Scientist: The target is ferrous iron transport protein A from Erysipelotrichaceae: MTTLSTIEIGQTVEVKKLDLDEATALRLQSLGMIIGTKITVLARKGKGTMIIDLRKTRFALGPSITEHIEVEHV

The starting nanobody, numbered sequentially along its chain, is: EVQLVESGGGLVQTGDSLRLSCAASGSISSNSAMAWFRQAPGKQRELVARVMFNGDKLYADFAKVRFTISRDTAKQTVYLQMSSLRPEDTAVYYCAVVTIPSAYWGQGTQVTVSS

Structure prediction before any mutation:
């Protein structure tokens, strides 16, 4: 099992599972993070924050979210 | 702060069409989505469709063929055109404006599809 938090800058992965509370999962799904969606890691910031590309939109995600998104290398 | 007003729900027959509207007031960020969710009695709220500020649209599998999301950027209004309605589409439909840390929800509009 691989989580988004472990993915290196420049890599693209596919979302396999959102292992998060319902409210957070609904928000992420609304922004386009559904099973099968491709995510590209663009940068890392302090305190575990990751900048990702999702359907041509950039988002900043903290480790409390990225540690609970299961992904698969594409 | 964002306030949302839904309209357009009602009682219709199988095969009918309905258009839902949701007007947002307040500032909406460029990283937000305007979305439609639905919730049938005893079931969890589920995504129907959403449109990002940049125009990107995403549909749930059940909605891909029969529903169309669109928006009027000048009015900050999102629409859900529902066609070929079926009894299983009966639910309260909610509008939402969603960002990573937060969501704003409307009060919902009832759609009831009879046989």
């Amino acid at each position: 099992m691989t989580t988004l938090s472990t993915i290196e800058i420049g890599q693209t992965v596919e979302v396999k599972k959102l292992d998060l509370d319902e409210a957070t999962a609904l928000r992420l799904q609304s922004l386009g993070m559904i099973i099968g969606t491709k995510i590209t890691v663009l940068a890392r910031k302090g305190k575990g924050t990751m900048i990702i590309d999702l359907r041509k939109t950039r988002f900043a995600l903290g480790p409390s979210i990225t540690e609970h998104i299961e992904v698969e290398h594409v | 702060e964002v306030q949302l007003v839904e309209s357009g729900g009602g009682l219709v027959q199988t095969g009918d069409s309905l258009r839902l509207s949701c007007a947002a007031s307040g500032s909406i960020s460029s990283n937000s989505a305007m979305a439609w969710f639905r919730q049938a009695p005893g079931k969890q709220r589920e995504l129907v469709a959403r449109v990002m500020f940049n125009g990107d649209k995403l549909y749930a599998d059940f909605a891909k063929v029969r529903f169309t999301i669109s928006r009027d950027t000048a009015k900050q209004t999102v629409y859900l055109q529902m066609s070929s309605l079926r009894p299983e589409d009966t639910a309260v439909y909610y509008c939402a404006v969603v960002t990573i840390p937060s969501a704003y929800w409307g009060q919902g509009t009832q759609v009831t599809v009879s046989s």

Colleague: Every structure here is predicted, and every verdict on binding is computed from those structures rather than measured.

Scientist: What comes of mutating the binder's leucine 58 to phenylalanine and threonine 99 to aspartate? Leu58, in CDR2, rests against target Gly32, Ile34 and Arg55, while Thr99, in CDR3, grazes target Arg27 and Leu31.

Colleague: The pair ranks far worse than the start, with no reliable binding pose. The ring may be too bulky, or the charge unwelcome beside target Leu31, but the effects cannot be separated.

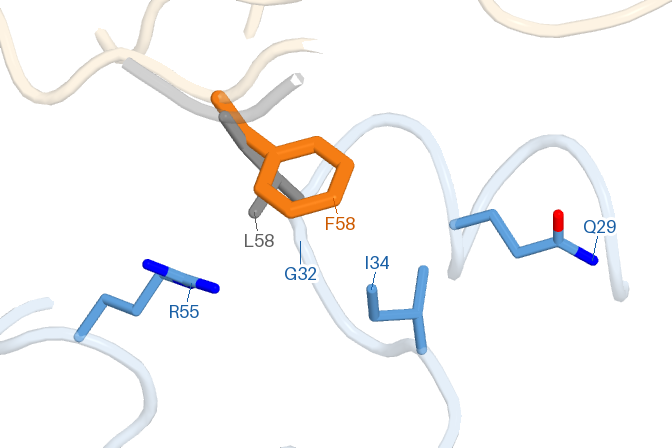
Leucine 58 to phenylalanine near target Gly32, Ile34 and Arg55, with the old side chain gray, the new one orange and target residues blue. Throughout, dashed lines are the polar contacts of just the one model drawn; the discussion ignores those that don't recur across predictions.

Scientist: What about alanine 33 to serine, aspartate 56 to glutamate and alanine 103 to proline? Ala33, in CDR1, brushes target Ser30 and Leu31, Asp56 in CDR2 forms a salt bridge with target Arg55, and Ala103 in CDR3 leans on target Arg27.

Colleague: This ranks far worse, and the binder's placement becomes uncertain. Proline could distort CDR3, or the longer acid could misalign the salt bridge.

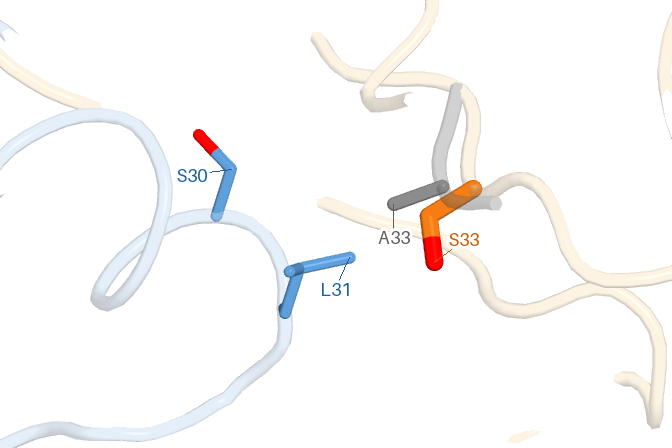
Alanine 33 to serine, overlaid on the earlier pose beside target Ser30 and Leu31.

Scientist: And valine 98 to isoleucine alone? This CDR3 valine sits against the target helix at Arg27, Ser30 and Leu31.

Colleague: It ranks far worse than the start. No dependable pose emerges, so the contacts cannot explain why one extra methyl group costs so much here.

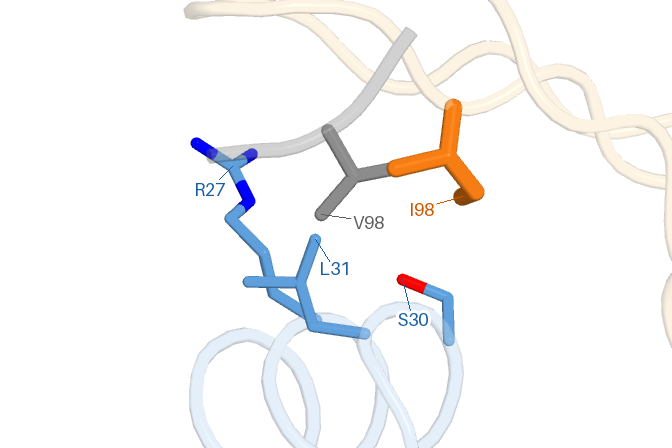
Valine 98 to isoleucine beside target Arg27, Ser30 and Leu31.

Scientist: The next step takes alanine 33 to histidine, where the small methyl group just reaches target Ser30 and Leu31.

Colleague: That ranks worse, without a clear docking position. There may be too little room for a ring beside the helix.

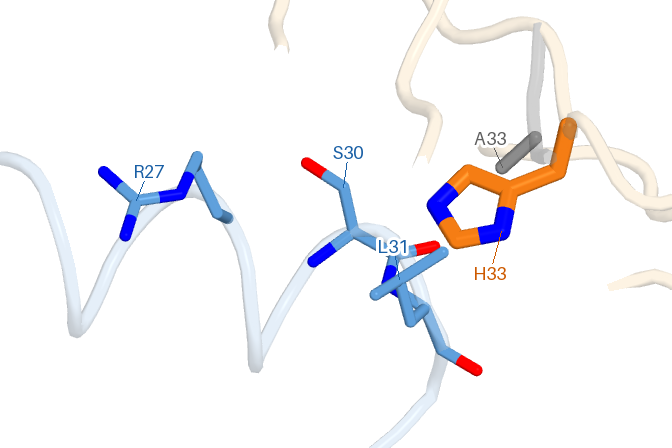
Alanine 33 to histidine, overlaid on the earlier pose near target Arg27, Ser30 and Leu31.

Scientist: How about aspartate 56 to asparagine with proline 101 to arginine? Asp56 pairs with target Arg55, and Pro101, in CDR3, skims target Arg27.

Colleague: The ranking is about the same, so the start stays. Asn56 has no stable contact, and Arg101 only grazes target Arg27. Binder Lys57 loses its backbone hydrogen bond to target Arg55, while binder Leu58 and Val98 lose target Ile34 and Leu31, respectively. The salt bridge seems dispensable, at least in this combination.

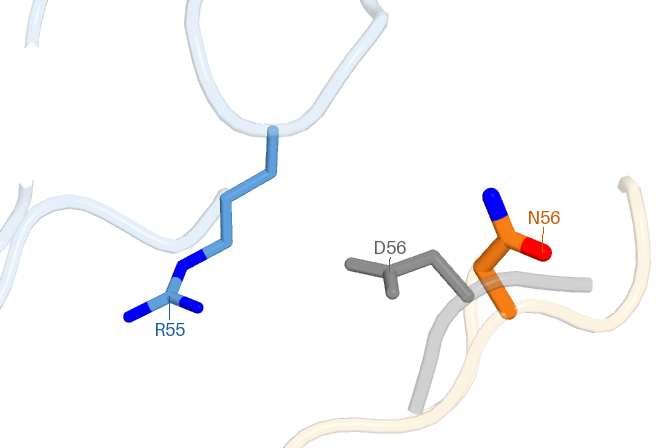
Aspartate 56 to asparagine beside target Arg55.

Scientist: Next come arginine 50 to lysine and serine 102 to isoleucine. Arg50, in CDR2, hydrogen-bonds to the backbone of target Ser30 and Leu31, close to the like-charged target Arg55. Ser102, in CDR3, lightly touches target Arg27.

Colleague: Together they rank far worse, leaving no trustworthy pose. Lysine keeps the charge but may fail to reproduce arginine's spread of hydrogen bonds. Ile102 could also contribute.

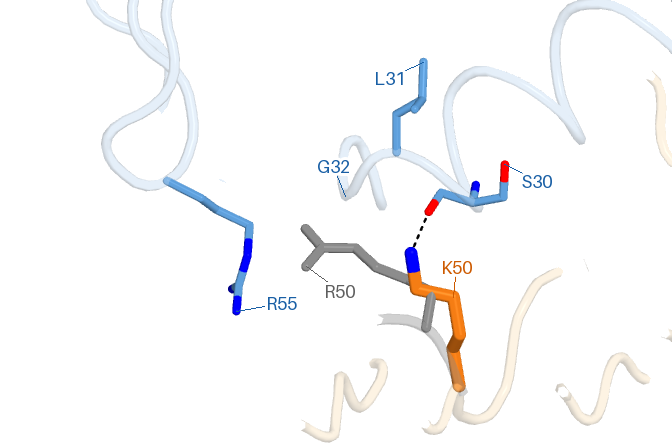
Arginine 50 to lysine near target Ser30, Leu31, Gly32 and Arg55.

Scientist: What does asparagine 31 to isoleucine do? This CDR1 residue makes glancing contact with target Leu31, Thr57, Arg58 and Phe59.

Colleague: Alone, it makes the design rank far worse, and the pose is unresolved. Asparagine may support a loop shape that a branched, nonpolar side chain disrupts.

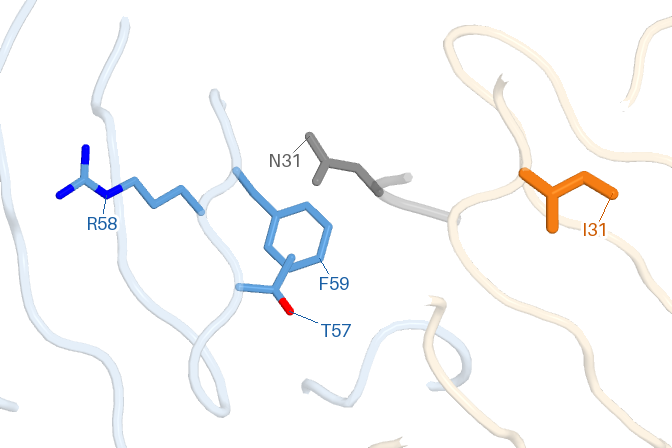
Asparagine 31 to isoleucine, overlaid on the earlier pose by target Thr57, Arg58 and Phe59.

Scientist: And lysine 57 to threonine, in CDR2? Its backbone hydrogen-bonds to target Arg55.

Colleague: It ranks about level with the start and is not kept. Thr57 makes the same bond, presumably because a backbone contact depends little on the side chain.

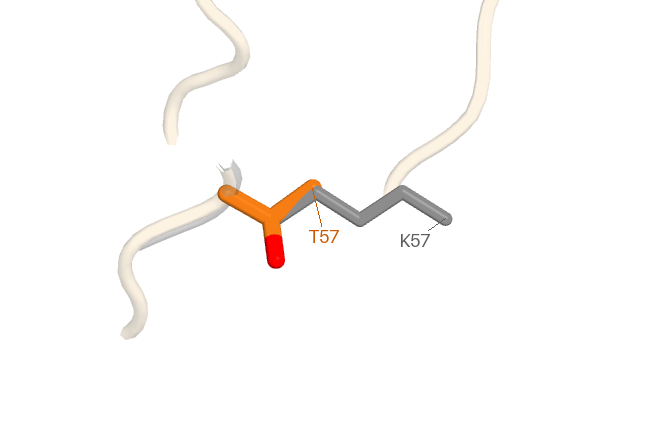
Lysine 57 to threonine, with no target residue close enough to draw.

Scientist: Now take the binder's serine 30 to aspartate, threonine 99 to serine and serine 102 to aspartate. Its Ser30, in CDR1, has no lasting target contact. Thr99 brushes target Arg27 and Leu31, and Ser102 brushes that arginine too.

Colleague: This ranks better and becomes the running best, carrying all three mutations. Their own contacts are unchanged. Framework Leu47 now meets target Ser30, binder Val98 loses that serine, and binder Leu58 leaves target Gly32 and Ile34. Added negative charge may suit this arginine-rich surface, though no single mutation can take the credit.

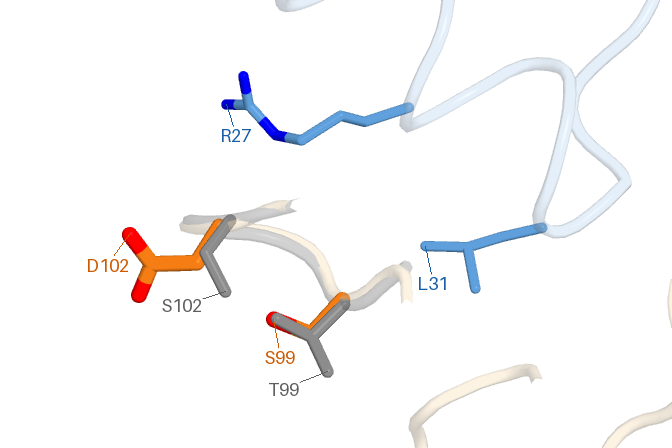
Threonine 99 to serine and serine 102 to aspartate near target Arg27 and Leu31.

Scientist: On that design, what about asparagine 31 to valine with arginine 50 to histidine? Asn31 now lies against target Phe59, and Arg50 still bonds to the backbone of target Ser30 and Leu31.

Colleague: The result ranks far worse, with no convincing placement. Histidine is probably too short for those bonds, while valine resembles the isoleucine that fared badly at position 31. Either could be responsible.

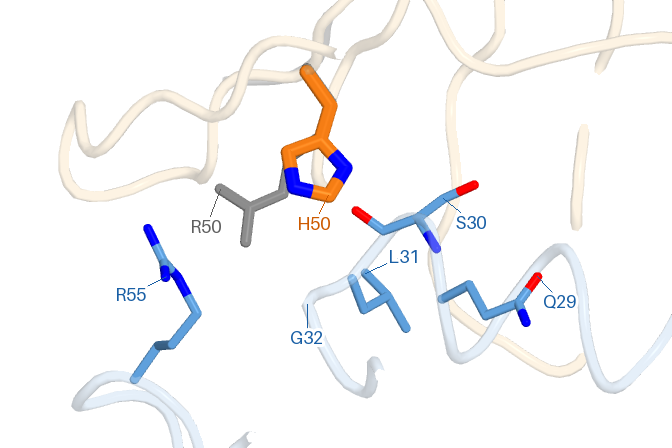
Arginine 50 to histidine, overlaid on the earlier pose near target Ser30, Leu31 and Arg55.

Scientist: Suppose the step is valine 98 to isoleucine with aspartate 102 to serine. Val98 currently contacts target Arg27 and Leu31, and Asp102 just reaches that arginine.

Colleague: It ranks better, and both mutations enter the running best. Ile98 covers target Arg27, Ser30 and Leu31, while Ser102 remains at the margin. The larger side chain may fill space along the helix, although its effect is not isolated. The earlier Ile98 variant ranks far worse than the start and differs from this one only in lacking binder Asp30 and Ser99, so the surrounding sequence appears to matter.

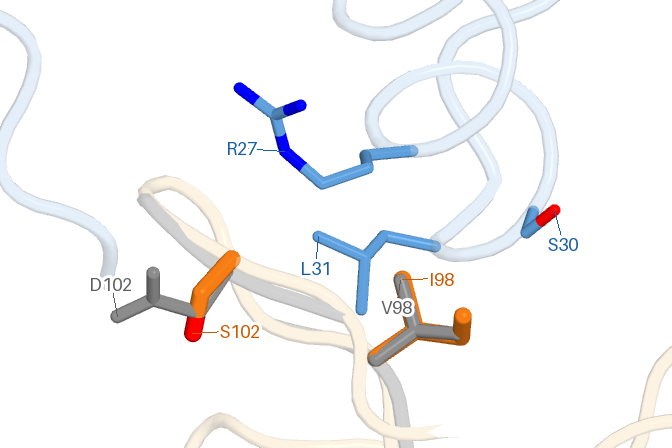
Valine 98 to isoleucine and aspartate 102 to serine beside target Arg27, Ser30 and Leu31.

Scientist: What follows from asparagine 31 to isoleucine plus serine 102 to tyrosine? Asn31 rests on target Phe59, and Ser102 skims target Arg27.

Colleague: They rank far worse, and the complex has no reliable arrangement. Given its earlier effect alone, Ile31 is the likelier cause, though the bulky tyrosine is not cleared.

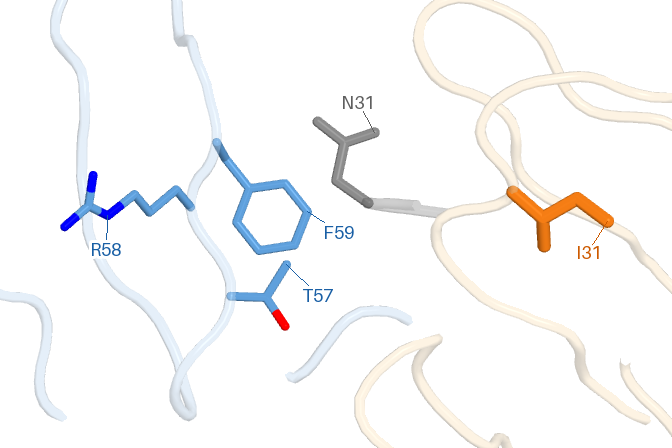
Asparagine 31 to isoleucine, overlaid on the earlier pose near target Thr57, Arg58 and Phe59.

Scientist: How does proline 101 to glutamate fare? The proline has only slight contact with target Arg27.

Colleague: This step ranks better, and Glu101 joins the running best. It still only grazes target Arg27, with no salt bridge predicted. Longer-range attraction or a freer backbone might help, but the contacts do not settle it.

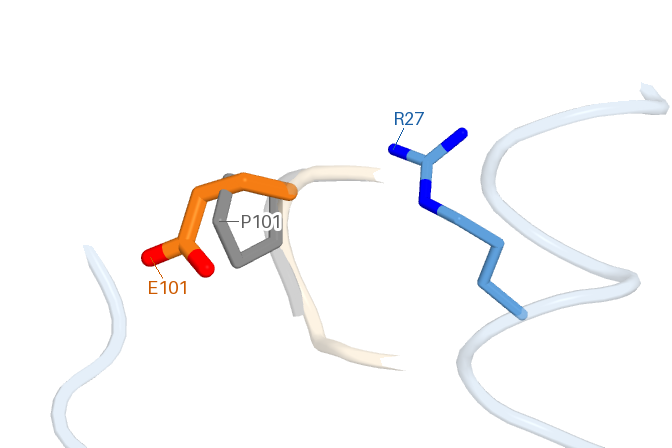
Proline 101 to glutamate beside target Arg27.

Scientist: And serine 99 to threonine, restoring the original residue where serine brushes target Arg27 and Leu31?

Colleague: The ranking hardly moves, so Ser99 stays. Threonine makes the same light contacts, suggesting that either small hydroxyl side chain fits.

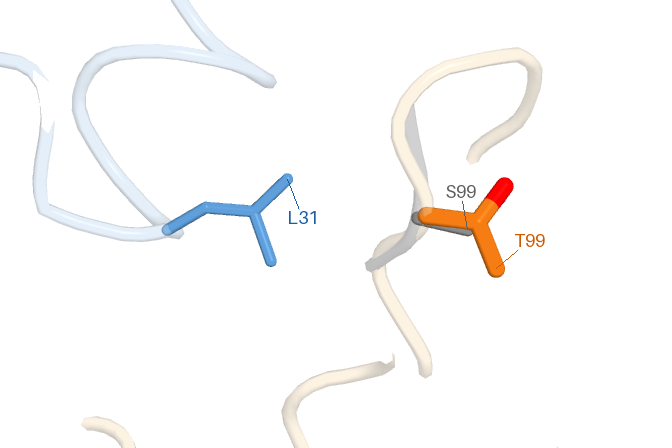
Serine 99 to threonine beside target Leu31.

Scientist: Consider lysine 57 to leucine, glutamate 101 to proline and serine 102 to aspartate. Lys57 has its backbone bond to target Arg55, and the other two lightly touch target Arg27.

Colleague: That combination ranks far worse, although those contacts survive. Binder Asp56 stops nestling against target Arg55, binder Leu47 gains contact with target Ser30, and binder Ser99 gains a backbone hydrogen bond to target Arg27. New contacts evidently do not guarantee a better ranking. Undoing the favorable Glu101 mutation plausibly explains part of the drop.

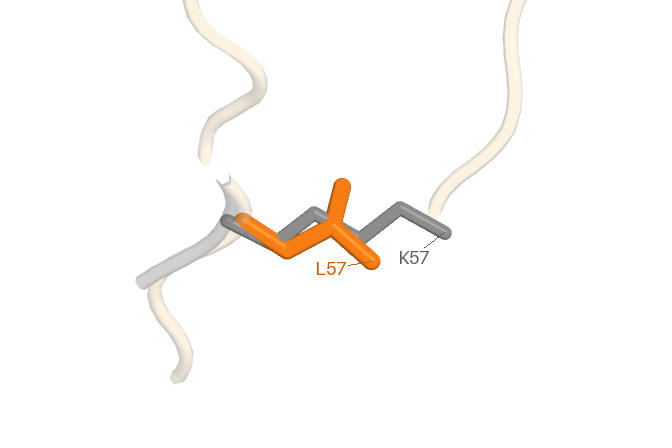
Lysine 57 to leucine, with no target residue near enough to show.

Scientist: What about arginine 50 to lysine with serine 99 to arginine? Arg50 bonds to the backbone of target Ser30 and Leu31, and Ser99 grazes target Arg27 and Leu31.

Colleague: Against the running best it ranks far worse, with its docking uncertain. Lysine may again miss the backbone bonds, and Arg99 would bring bulk and positive charge near target Arg27.

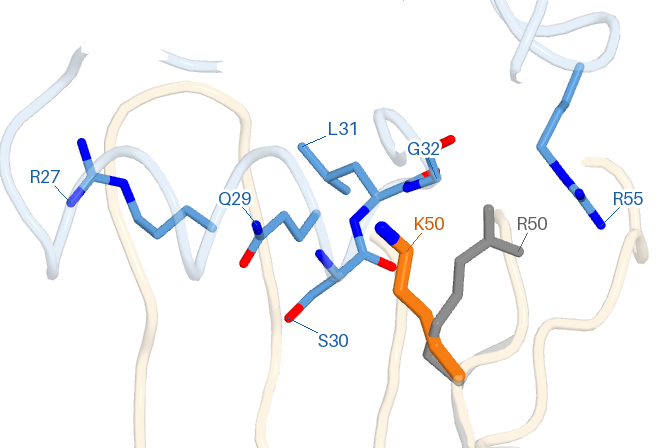
Arginine 50 to lysine, overlaid on the earlier pose near target Arg27, Ser30, Leu31 and Arg55.

Scientist: And arginine 50 to histidine with asparagine 54 to methionine? Arg50 makes those same bonds, while Asn54, also in CDR2, hydrogen-bonds to target Thr57 and the backbone of target Lys56.

Colleague: These rank far worse, and no credible pose appears. Methionine cannot replace the amide's hydrogen bonds, so two polar anchors may be lost at once.

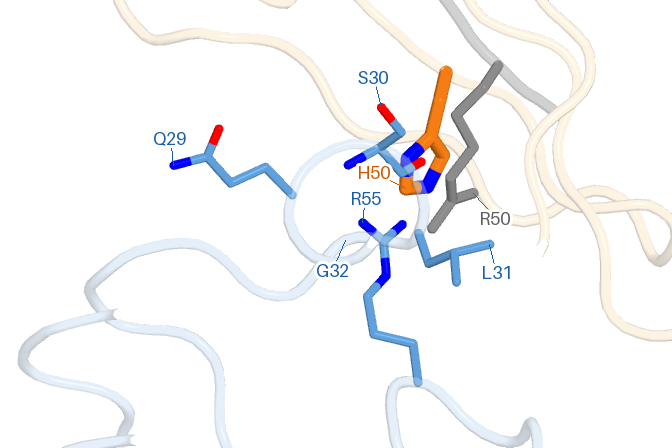
Arginine 50 to histidine near target Ser30, Leu31, Gly32 and Arg55.

Scientist: What happens with glutamate 101 to tryptophan and alanine 103 to serine? Both existing residues now just brush target Arg27.

Colleague: The variant ranks worse and is not kept. Both new residues still skim that arginine, and Trp101 also grazes target Ala60. That faint contact may not repay the lost negative charge, though Ser103 could share the blame.

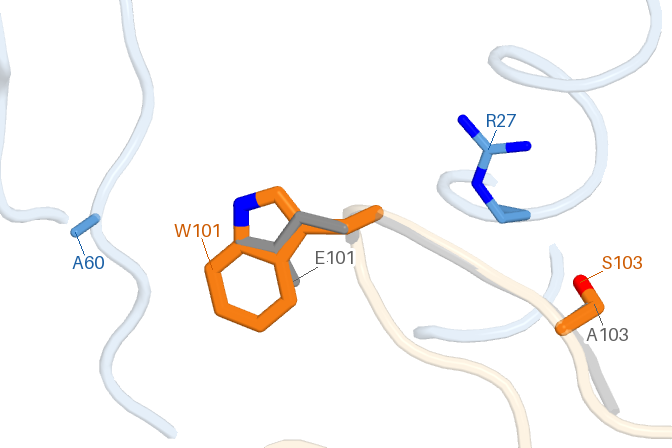
Glutamate 101 to tryptophan and alanine 103 to serine near target Arg27 and Ala60.

Scientist: Which design is best overall?

Colleague: The one carrying serine 30 to aspartate, valine 98 to isoleucine, threonine 99 to serine and proline 101 to glutamate. It ranks far better than the start, and its interface is predicted with confidence.

Its sequence is: EVQLVESGGGLVQTGDSLRLSCAASGSISDNSAMAWFRQAPGKQRELVARVMFNGDKLYADFAKVRFTISRDTAKQTVYLQMSSLRPEDTAVYYCAVISIESAYWGQGTQVTVSS

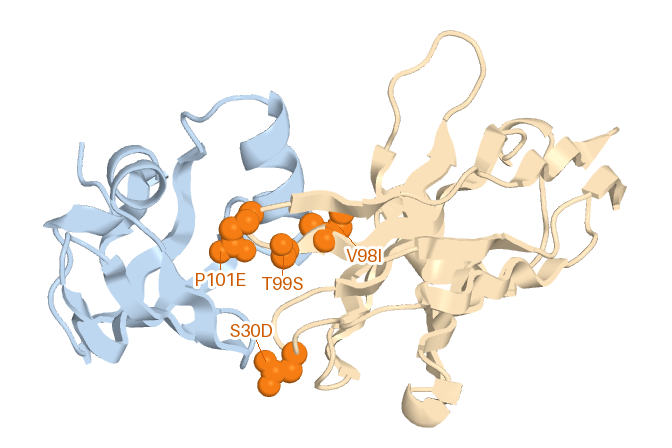
The whole final complex, with the target pale blue, the binder pale orange and side chains that differ from the start as orange spheres.

Scientist: So what does this target want from a binder?

Colleague: The predictions favor a hydrophobic patch over its helix and neighboring strand. Binder Ile98 covers target Arg27, Ser30 and Leu31. Binder Ile100 meets target Leu31, Phe59 and Leu61 and makes a backbone hydrogen bond to target Arg27. Binder Phe37 rests on target Leu26, and binder Met52 on target Leu31 and Thr57. Positions 37, 52 and 100 are never mutated, so their case rests on contacts alone.

Around that patch, the predictions favor the binder's polar residues: Arg50 bonding to the helix backbone, Asn54 bonding to target Lys56 and Thr57, and Asn31 against target Phe59. Every variant lacking Arg50 ranks far worse, though each carries a second mutation. Binder Asp56 pairs with target Arg55 but seems less essential. Near target Arg27, glutamate is preferred to proline at binder position 101, and either serine or threonine suits 99.

They argue against branched, nonpolar residues at binder position 31 and histidine at 33. Less certainly, because those mutations come in combinations, they disfavor a charge at 99 and bulky side chains at 102. Even the isoleucine at 98 needs judging within the sequence that carries it.